# Side-chain replacements in an antibody against acyl-CoA-binding protein

The target was an acyl-CoA-binding protein from Glomeraceae: MTDINRSAEFDAAAKEFEEVVKNHNPSDEDKLEGYALFKQGSFGDNTKPEPGFFARTDKAKWNAYNTKKGITPEDAQKQYVDFVAKMKEKYGS

The starting binder was an antibody Fv: VH: QVQLVQSGAEVKKPGASVKVSCKASGYTFIFSRFNWMRQAPGQGLEWMGWIDILLRIATYADKFQGRVTFTLDTSISTAYMELSRLRSDDTAVYYCARAHKMEGVWIIDYWGQGTLVTVSS VL: DVVMTQSPLSLPVTLGQPASISCRSSQSVLESDGDNKLHWYLQKPGQSPQLLIYLASNRFSGVPDRFSGSGSGTDFTLKISRVEAEDVGVYYCMQDFQHPYTFGQGTKLEIK

Co-folded model of the target and the binder:
Amino acid sequence: MTDINRSAEFDAAAKEFEEVVKNHNPSDEDKLEGYALFKQGSFGDNTKPEPGFFARTDKAKWNAYNTKKGITPEDAQKQYVDFVAKMKEKYGS
Amino acid sequence: QVQLVQSGAEVKKPGASVKVSCKASGYTFIFSRFNWMRQAPGQGLEWMGWIDILLRIATYADKFQGRVTFTLDTSISTAYMELSRLRSDDTAVYYCARAHKMEGVWIIDYWGQGTLVTVSS
Amino acid sequence: DVVMTQSPLSLPVTLGQPASISCRSSQSVLESDGDNKLHWYLQKPGQSPQLLIYLASNRFSGVPDRFSGSGSGTDFTLKISRVEAEDVGVYYCMQDFQHPYTFGQGTKLEIK
Repeated sequence: MTDINRSAEFDAAAKEFEEVVKNHNPSDEDKLEGYALFKQGSFGDNTKPEPGFFARTDKAKWNAYNTKKGITPEDAQKQYVDFVAKMKEKYGS
Repeated sequence: QVQLVQSGAEVKKPGASVKVSCKASGYTFIFSRFNWMRQAPGQGLEWMGWIDILLRIATYADKFQGRVTFTLDTSISTAYMELSRLRSDDTAVYYCARAHKMEGVWIIDYWGQGTLVTVSS
Repeated sequence: DVVMTQSPLSLPVTLGQPASISCRSSQSVLESDGDNKLHWYLQKPGQSPQLLIYLASNRFSGVPDRFSGSGSGTDFTLKISRVEAEDVGVYYCMQDFQHPYTFGQGTKLEIK
């Protein structure tokens, strides 16, 4: 489904997280968590197979996204908003 | 609208280095990749490698390993390609290009305008 | 390295007539998920390349429907059903199945 409804709060959080990443370069763990929640909230469950041998960065992203399988897009969006608020506190946005 | 704007043309002597910048706008910068290609005058396209923005991990084509470095300044949404120990056959137009996930796969979709690097004695 | 071979390398076409460009890879570029990692680009005179077709057959946003791509594995074709003046330039196929990513030699399309 290409038309998952995004809340205004989710879209605002995405812009805020982008600024945190650009200005502070969080840990890889925090960046991957943000990526995973954003993908789950935007597209729902990960439906792609595990990436191949030469795709280490794709593997890390795939693994993170795959941990969110089963969370509804609506709930993932709410979790993302809360996560970004925590990242702003942790890194000082 | 997606834009990739590169730094201006450069003239270099053999043995020097060149650093080309690529500034991105109009999209979510942190989830994309930058690819770098080059095109010698009158020739086809050659891939040099990519850098993943989120994880800051670069992959280089073997041909360029040891001479090329990709870096980022994420505060200004900019990628850099530095090529060292230049020789005359490095004369080319250098392109940055965005890779974006479409239908779950990375696709190189938008290209910068190109930067001519001329290496002559 | 995966070698990408285009034919023809030069393609003069009369306005309004169809055109067809072949691209062959030295090994299959069909991924295990069913995607052909083969893409088509157009470089118009004096411009940077622009994406036309991705994953063998999908038209990129804004690309006219007179452009179509087909093929699988090692043999791919780009077709233009009715050539227009704006279609002039060099067409490249490119594989991103494995590193290094490689391009075909290019096919120069001209109006005769």

The site was largely helical, mixing charged target residues such as Glu18 and Lys61 with hydrophobic ones such as Val21, Leu32 and Phe38, beside a loop carrying Lys48 and Pro49. The antibody's heavy chain made most of the contacts.

Antibody residues are labelled heavy or light, and numbering is sequential along each chain. All structures and binding outcomes were computed, not measured. Each step began from the running best, initially the starting binder, and was compared with it.

## Step 1: Heavy Phe29

Lysine went in place of heavy Phe29, in CDR-H1, whose backbone hydrogen-bonded to target Glu18. For this replacement, predicted binding was lower, and phenylalanine stayed. The variant could not be placed reliably on the target. A backbone bond does not explain a side-chain preference, but the ring may have supported the loop's shape.

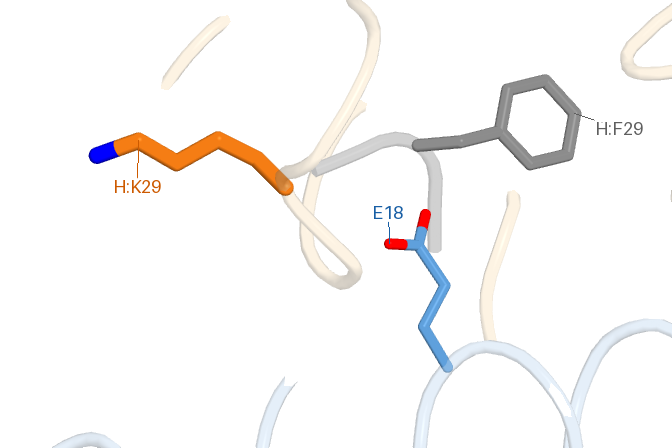
Lysine (orange) in place of heavy Phe29 (gray), overlaid on the earlier pose, with target Glu18 (blue). In every panel, a dashed line is a polar contact in that particular model; only those that persist from model to model count as bonds in the text.

## Step 2: Heavy Thr28

Leucine was tried in place of heavy Thr28, which only grazed target Glu18. Due to this replacement, the modelled interaction was greatly reinforced, and the variant became the running best. Leucine lay against target Ala14, Glu18 and Phe38, while the backbone of heavy Ile30 gained a hydrogen bond to that glutamate. The longer hydrophobic side chain probably covered surface that threonine could not reach.

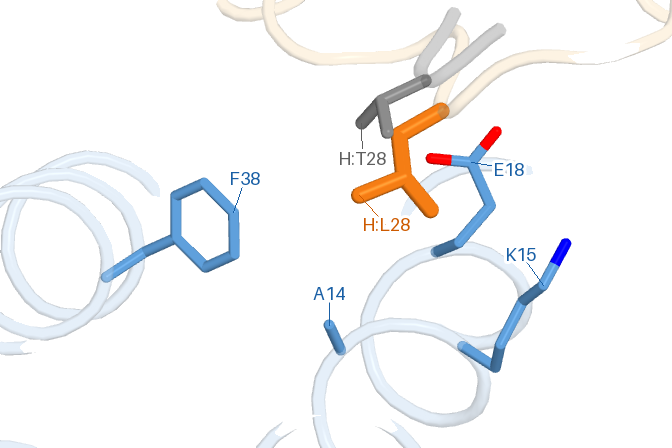
Leucine in place of heavy Thr28, with target Ala14, Lys15, Glu18 and Phe38.

## Step 3: Heavy Asp52

Heavy Asp52, in CDR-H2, formed a salt bridge with target Lys61. Serine in its place: a far worse predicted binder, so aspartate stayed. No dependable model of the complex emerged. Serine is short and neutral, which suggests that the charge pair mattered.

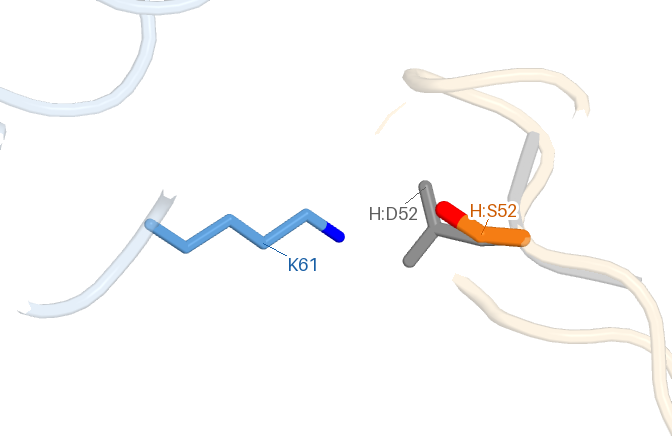
Serine in place of heavy Asp52, overlaid on the earlier pose, with target Lys61.

## Step 4: Heavy Leu55

Valine went in place of heavy Leu55, which nestled against target Asp28, Leu32 and Thr57. The predicted interaction between the target and this variant suffered badly, and leucine was retained. The binding arrangement became uncertain. Valine, shorter and branched nearer the backbone, probably could not span the same patch.

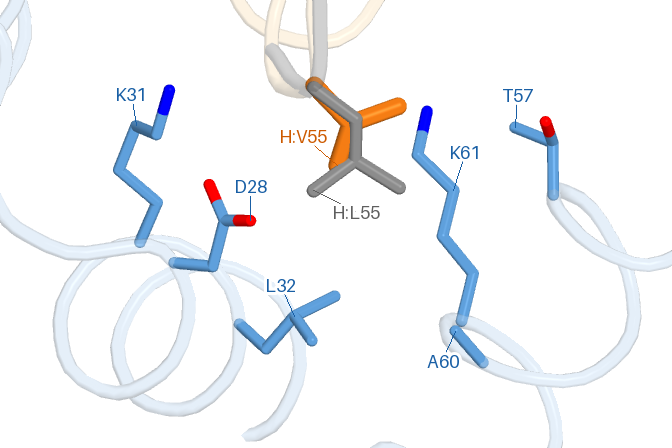
Valine in place of heavy Leu55, with target Asp28, Leu32 and Thr57 among its neighbours.

## Step 5: Heavy Trp106

Tyrosine was tried in place of heavy Trp106, a CDR-H3 residue hydrogen-bonded to target Asp58. For this replacement, computed binding was higher, and it was carried forward. Tyrosine bonded to target Lys61 instead. Heavy Leu28 also reached target Lys15, and heavy Lys101 gained a hydrogen bond to target Tyr35. A hydroxyl can accept a hydrogen bond from lysine, as tryptophan's ring nitrogen cannot, which may explain the preference.

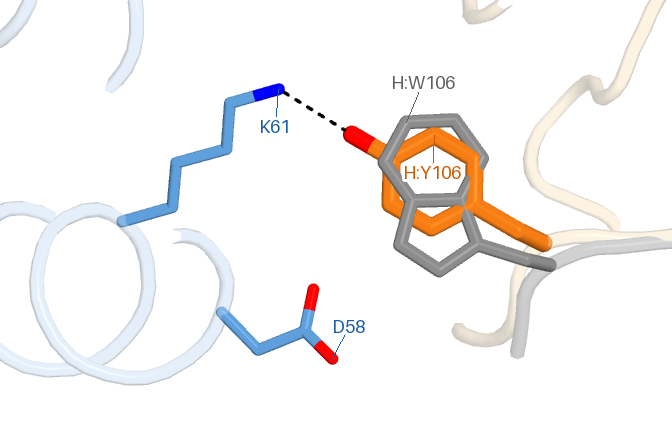
Tyrosine in place of heavy Trp106, with target Asp58 and Lys61.

## Step 6: Heavy Phe29, heavy Asp52 and light Asp35

This step combined lysine in place of heavy Phe29, arginine in place of heavy Asp52 and tyrosine in place of light Asp35. The phenylalanine's backbone had bonded to target Glu18. The heavy aspartate had touched target Thr57 and paired with Lys61, and the light one had paired with target Lys48.

Due to these replacements, the predicted interaction was severely undermined, and none was kept. No trustworthy arrangement was found. Arginine probably faced repulsion from target Lys61, but both heavy positions had already proved sensitive, and the blame could not be apportioned.

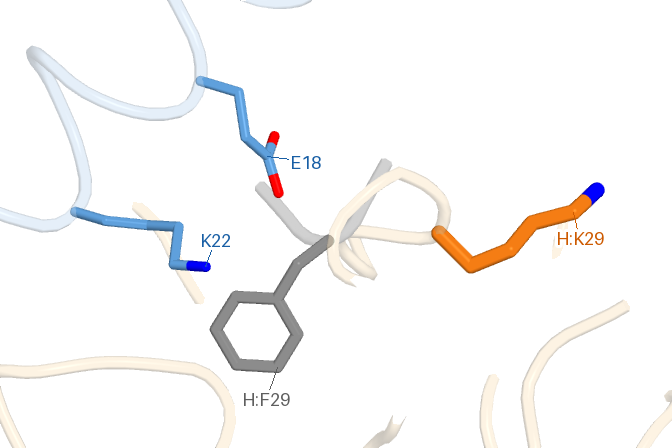
Lysine in place of heavy Phe29, overlaid on the earlier pose, with target Glu18 and Lys22.

## Step 7: Heavy Lys101

Heavy Lys101 hydrogen-bonded to target Tyr35 and lay near the like charge of target Lys39. Aspartate in its place: a better predicted binder, and the new running best. Aspartate rested against target Lys39 in a salt bridge, probably turning repulsion into attraction. Heavy Trp50 took over from heavy Leu55 against target Thr57, and heavy Val105 met target Lys48.

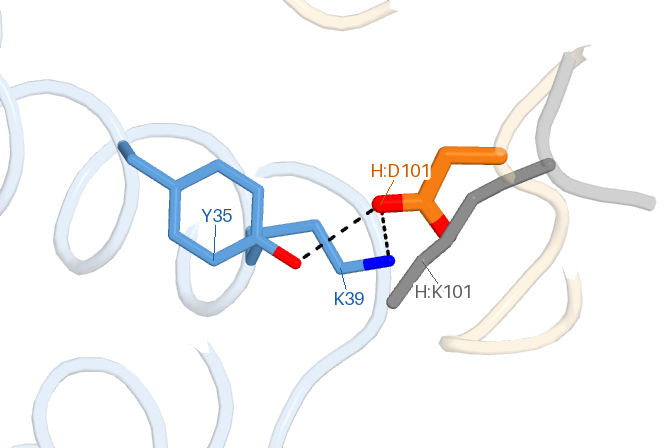
Aspartate in place of heavy Lys101, with target Tyr35 and Lys39.

## Step 8: Heavy Arg56, heavy Glu103 and light Asp35

Aspartate went in place of heavy Arg56, threonine in place of heavy Glu103 and leucine in place of light Asp35. On the target, the arginine had hydrogen-bonded to Asn25 near Lys31, the glutamate had skimmed Phe43 and Lys48, and the light aspartate had paired with Lys48.

The modelled interaction between the target and this variant was essentially unaffected, and the running best stood. Heavy Asp56 found no lasting partner, the other new residues made only glancing contacts, and heavy Thr74 lost its bond to the backbone of target Lys22. The lost polar contacts may have been worth little, although opposing effects could have cancelled.

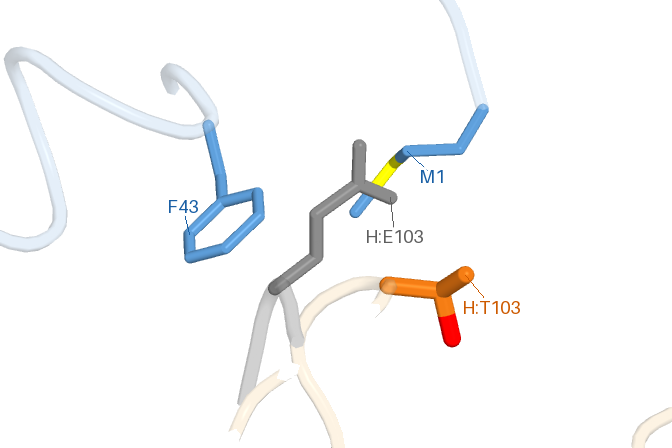
Threonine in place of heavy Glu103, the earlier binder overlaid on the new pose, with target Met1 and Phe43.

## Step 9: Heavy Val105

Glycine was tried in place of heavy Val105, which leaned on target Lys48. For this replacement, predicted binding was about steady, and valine stayed. Glycine made no persistent contact, suggesting that the valine's packing contributed little.

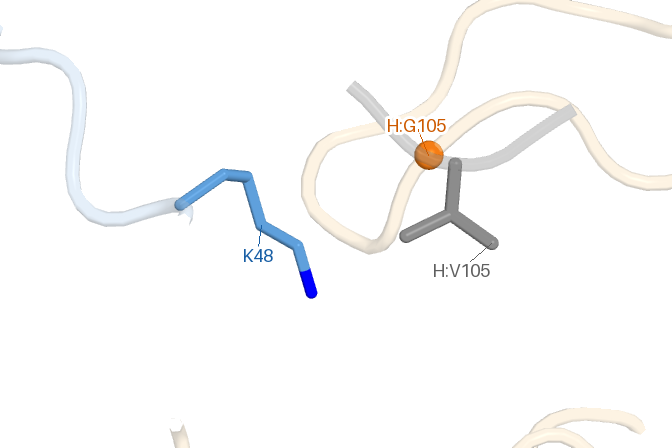
Glycine in place of heavy Val105, with target Lys48.

## Step 10: Heavy Ile30

Tyrosine went in place of heavy Ile30, which sat against target Phe17, Glu18 and Val21 and bonded to the glutamate through its backbone. Due to this replacement, the computed interaction was severely undermined, so isoleucine remained. Tyrosine lost the backbone bond and the contact with target Phe17. Heavy Leu28 also came away from target Glu18, and heavy Phe31 from target Phe17. The bulky ring probably disturbed the seating of CDR-H1.

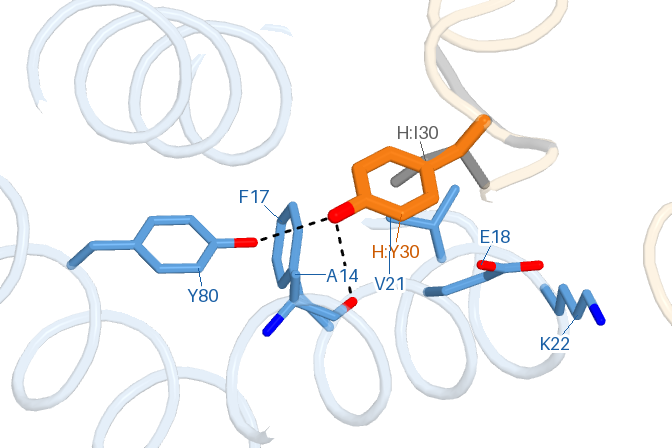
Tyrosine in place of heavy Ile30, with target Phe17, Glu18 and Val21 among its neighbours.

## Step 11: Heavy Gly104

Heavy Gly104 only brushed target Lys39 and Lys48. Threonine in its place: no real change in predicted binding, and the running best stood. Threonine merely grazed target Lys48, apparently adding nothing useful.

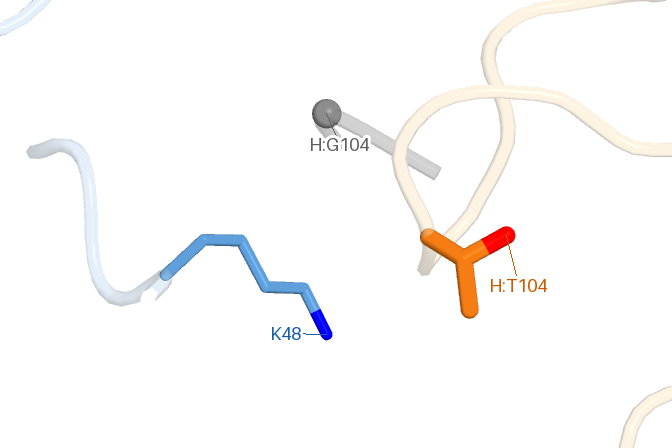
Threonine in place of heavy Gly104, the earlier binder overlaid on the new pose, with target Lys48.

## Step 12: Heavy Asp101, Gly104 and Val105

This step combined leucine in place of heavy Asp101, threonine in place of heavy Gly104 and glycine in place of heavy Val105. The aspartate had formed a salt bridge with target Lys39, the glycine had made only faint contacts, and the valine had leaned on target Lys48.

The predicted interaction between the target and this variant benefited, and all three replacements were carried forward. Heavy Leu101 lay against target Tyr35 and Lys39. The backbones of heavy Thr104 and Met102 bonded to target Lys48 and Lys39 respectively, while heavy Leu54 lost touch with target Lys61.

Leucine plausibly suited the aromatic ring and the lysine's hydrocarbon stem. The other two replacements had been neutral singly, but leucine was never tried alone, so the gain may have needed the combination.

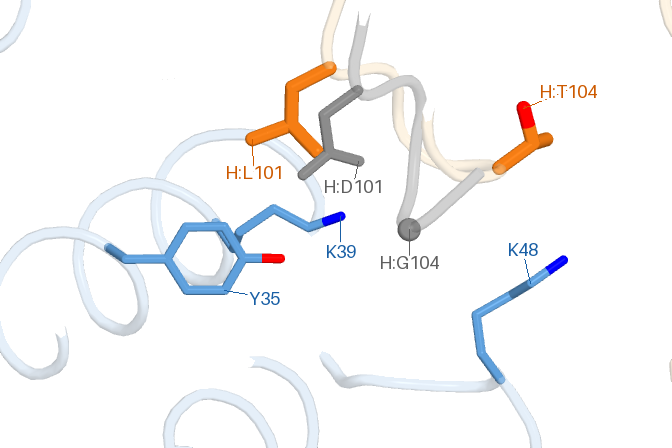
Leucine in place of heavy Asp101 and threonine in place of heavy Gly104, with target Tyr35, Lys39 and Lys48.

## Step 13: Heavy Leu54

Tryptophan was tried in place of heavy Leu54, which fitted against target Lys31 and Tyr35 and bonded to that lysine through its backbone. For this replacement, expected binding was far lower, and leucine stayed. Tryptophan kept those contacts, bonded to the lysine's backbone and reached target Phe17, Gly34 and Lys61. However, heavy Phe31 lost target Phe17 and Gly34, and heavy Leu28 lost target Ala14. The large ring seemed to gain its contacts by displacing CDR-H1.

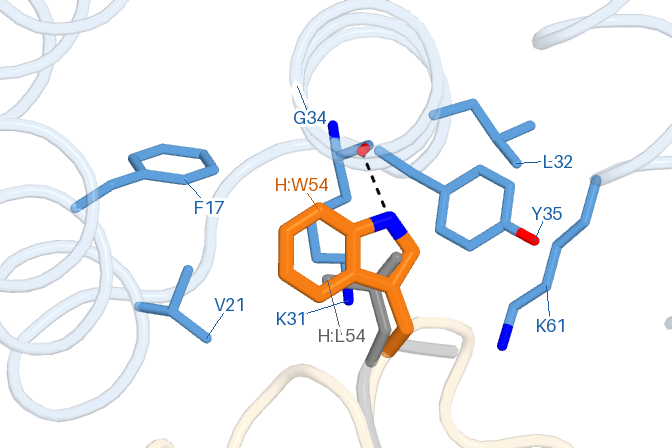
Tryptophan in place of heavy Leu54, with target Phe17, Lys31, Gly34 and Tyr35 among its neighbours.

## Step 14: Light Asp33

Methionine went in place of light Asp33, in CDR-L1, which formed a salt bridge with target Lys48 and touched Pro49. With this replacement, the modelled interaction was largely undisturbed, and aspartate was retained. Methionine lay along both target residues, and heavy Leu54 reached target Val21. Light Glu31 formed its own salt bridge with target Lys48, perhaps compensating for the lost one.

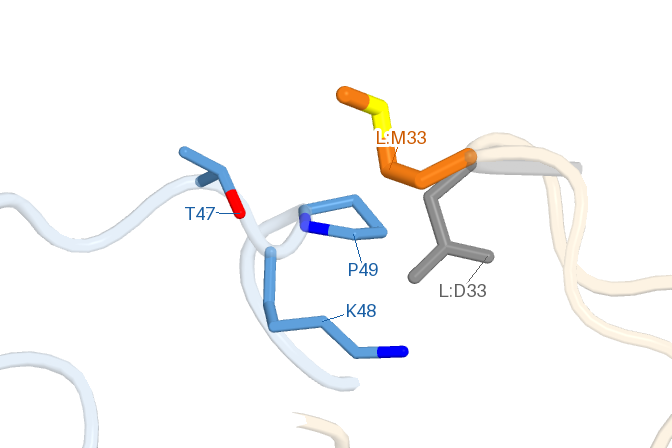
Methionine in place of light Asp33, with target Thr47, Lys48 and Pro49.

## Step 15: Heavy Met102

The backbone of heavy Met102 hydrogen-bonded to target Lys39. Valine in its place: no appreciable change in predicted binding, so methionine stayed. The bond survived, presumably because it needed no particular side chain. Valine touched target Met1, and heavy Leu54, heavy Glu103 and light Glu31 also gained contacts, without evident benefit.

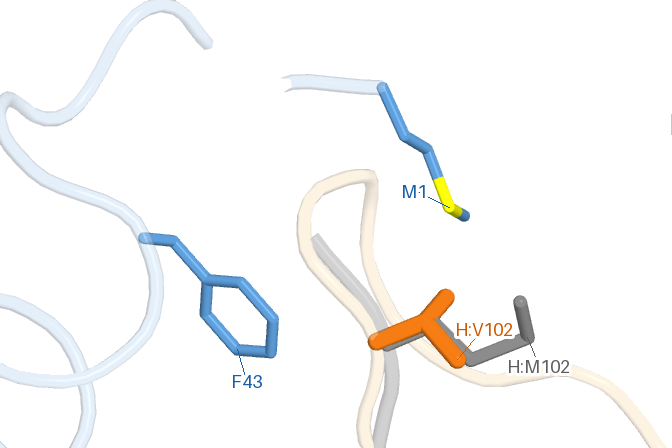
Valine in place of heavy Met102, with target Met1 and Phe43.

## Step 16: Heavy Leu54

Tyrosine was tried in place of heavy Leu54, which still rested on target Lys31 and Tyr35. The computed interaction between the target and this variant suffered greatly, and leucine remained. Tyrosine reached target Phe17 and added hydrogen bonds to the target's backbone, but heavy Phe31 lost its hold on target Phe17, Gly34 and Tyr35. As with tryptophan, two rings probably competed for one space.

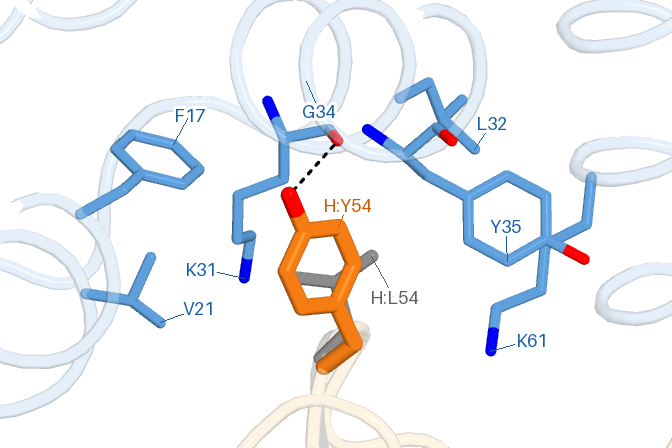
Tyrosine in place of heavy Leu54, with target Phe17, Lys31, Gly34 and Tyr35 among its neighbours.

## Step 17: Heavy Leu28, Arg56 and Ile57

Arginine went in place of heavy Leu28, valine in place of heavy Arg56 and asparagine in place of heavy Ile57. On the target, the leucine had covered Ala14, Lys15 and Glu18, the original arginine had bonded to Asn25 near Lys31, and the isoleucine had skimmed Thr57.

For these replacements, predicted binding was about steady, and none was kept. Heavy Arg28 touched target Ala14 but approached the like charge of target Arg6. Heavy Val56 only brushed target Lys31, and heavy Thr74 lost its bond to target Lys22. Meanwhile, heavy Asn57 hydrogen-bonded to target Thr57, and heavy Leu54 regained target Lys61. Gains and losses may have balanced.

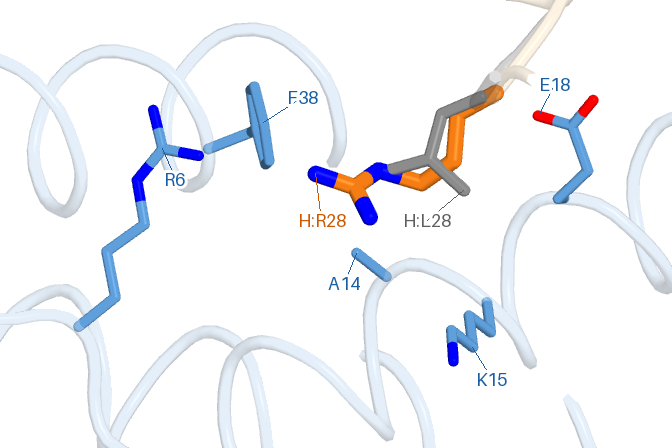
Arginine in place of heavy Leu28, with target Arg6, Ala14, Lys15, Glu18 and Phe38.

## What the predictions favored

The best design came from step 12 and was predicted to bind far better than the start. Its heavy chain carried Leu28, Leu101, Thr104, Gly105 and Tyr106, and its light chain was unchanged.

Its sequence was: VH: QVQLVQSGAEVKKPGASVKVSCKASGYLFIFSRFNWMRQAPGQGLEWMGWIDILLRIATYADKFQGRVTFTLDTSISTAYMELSRLRSDDTAVYYCARAHLMETGYIIDYWGQGTLVTVSS VL: DVVMTQSPLSLPVTLGQPASISCRSSQSVLESDGDNKLHWYLQKPGQSPQLLIYLASNRFSGVPDRFSGSGSGTDFTLKISRVEAEDVGVYYCMQDFQHPYTFGQGTKLEIK

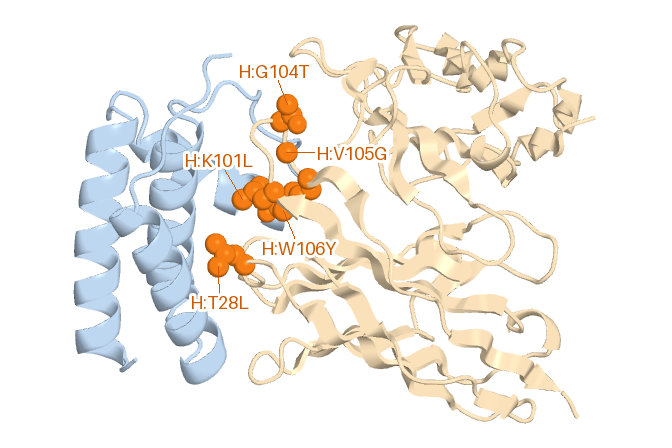
The final complex, with the target pale blue, the binder pale orange and side chains that differ from the start as orange spheres.

The predictions favored closely fitted hydrophobic side chains against the target's helices: leucine at heavy 28, 54 and 55, and isoleucine at heavy 30, with room left for heavy Phe31. Near target Lys61, they favored aspartate at heavy 52 and tyrosine at heavy 106. Beside target Lys39, aspartate at heavy 101 outperformed lysine, and leucine did better still when accompanied by heavy Thr104 and Gly105. Heavy 102 and light 33 tolerated the alternatives tried.

The changes to avoid, on these predictions, were large rings at heavy 30 or 54, a shorter side chain at heavy 55, loss of the acid at heavy 52, and lysine at heavy 29 or 101. Extra contacts did not pay when they cost CDR-H1 its packing against the target.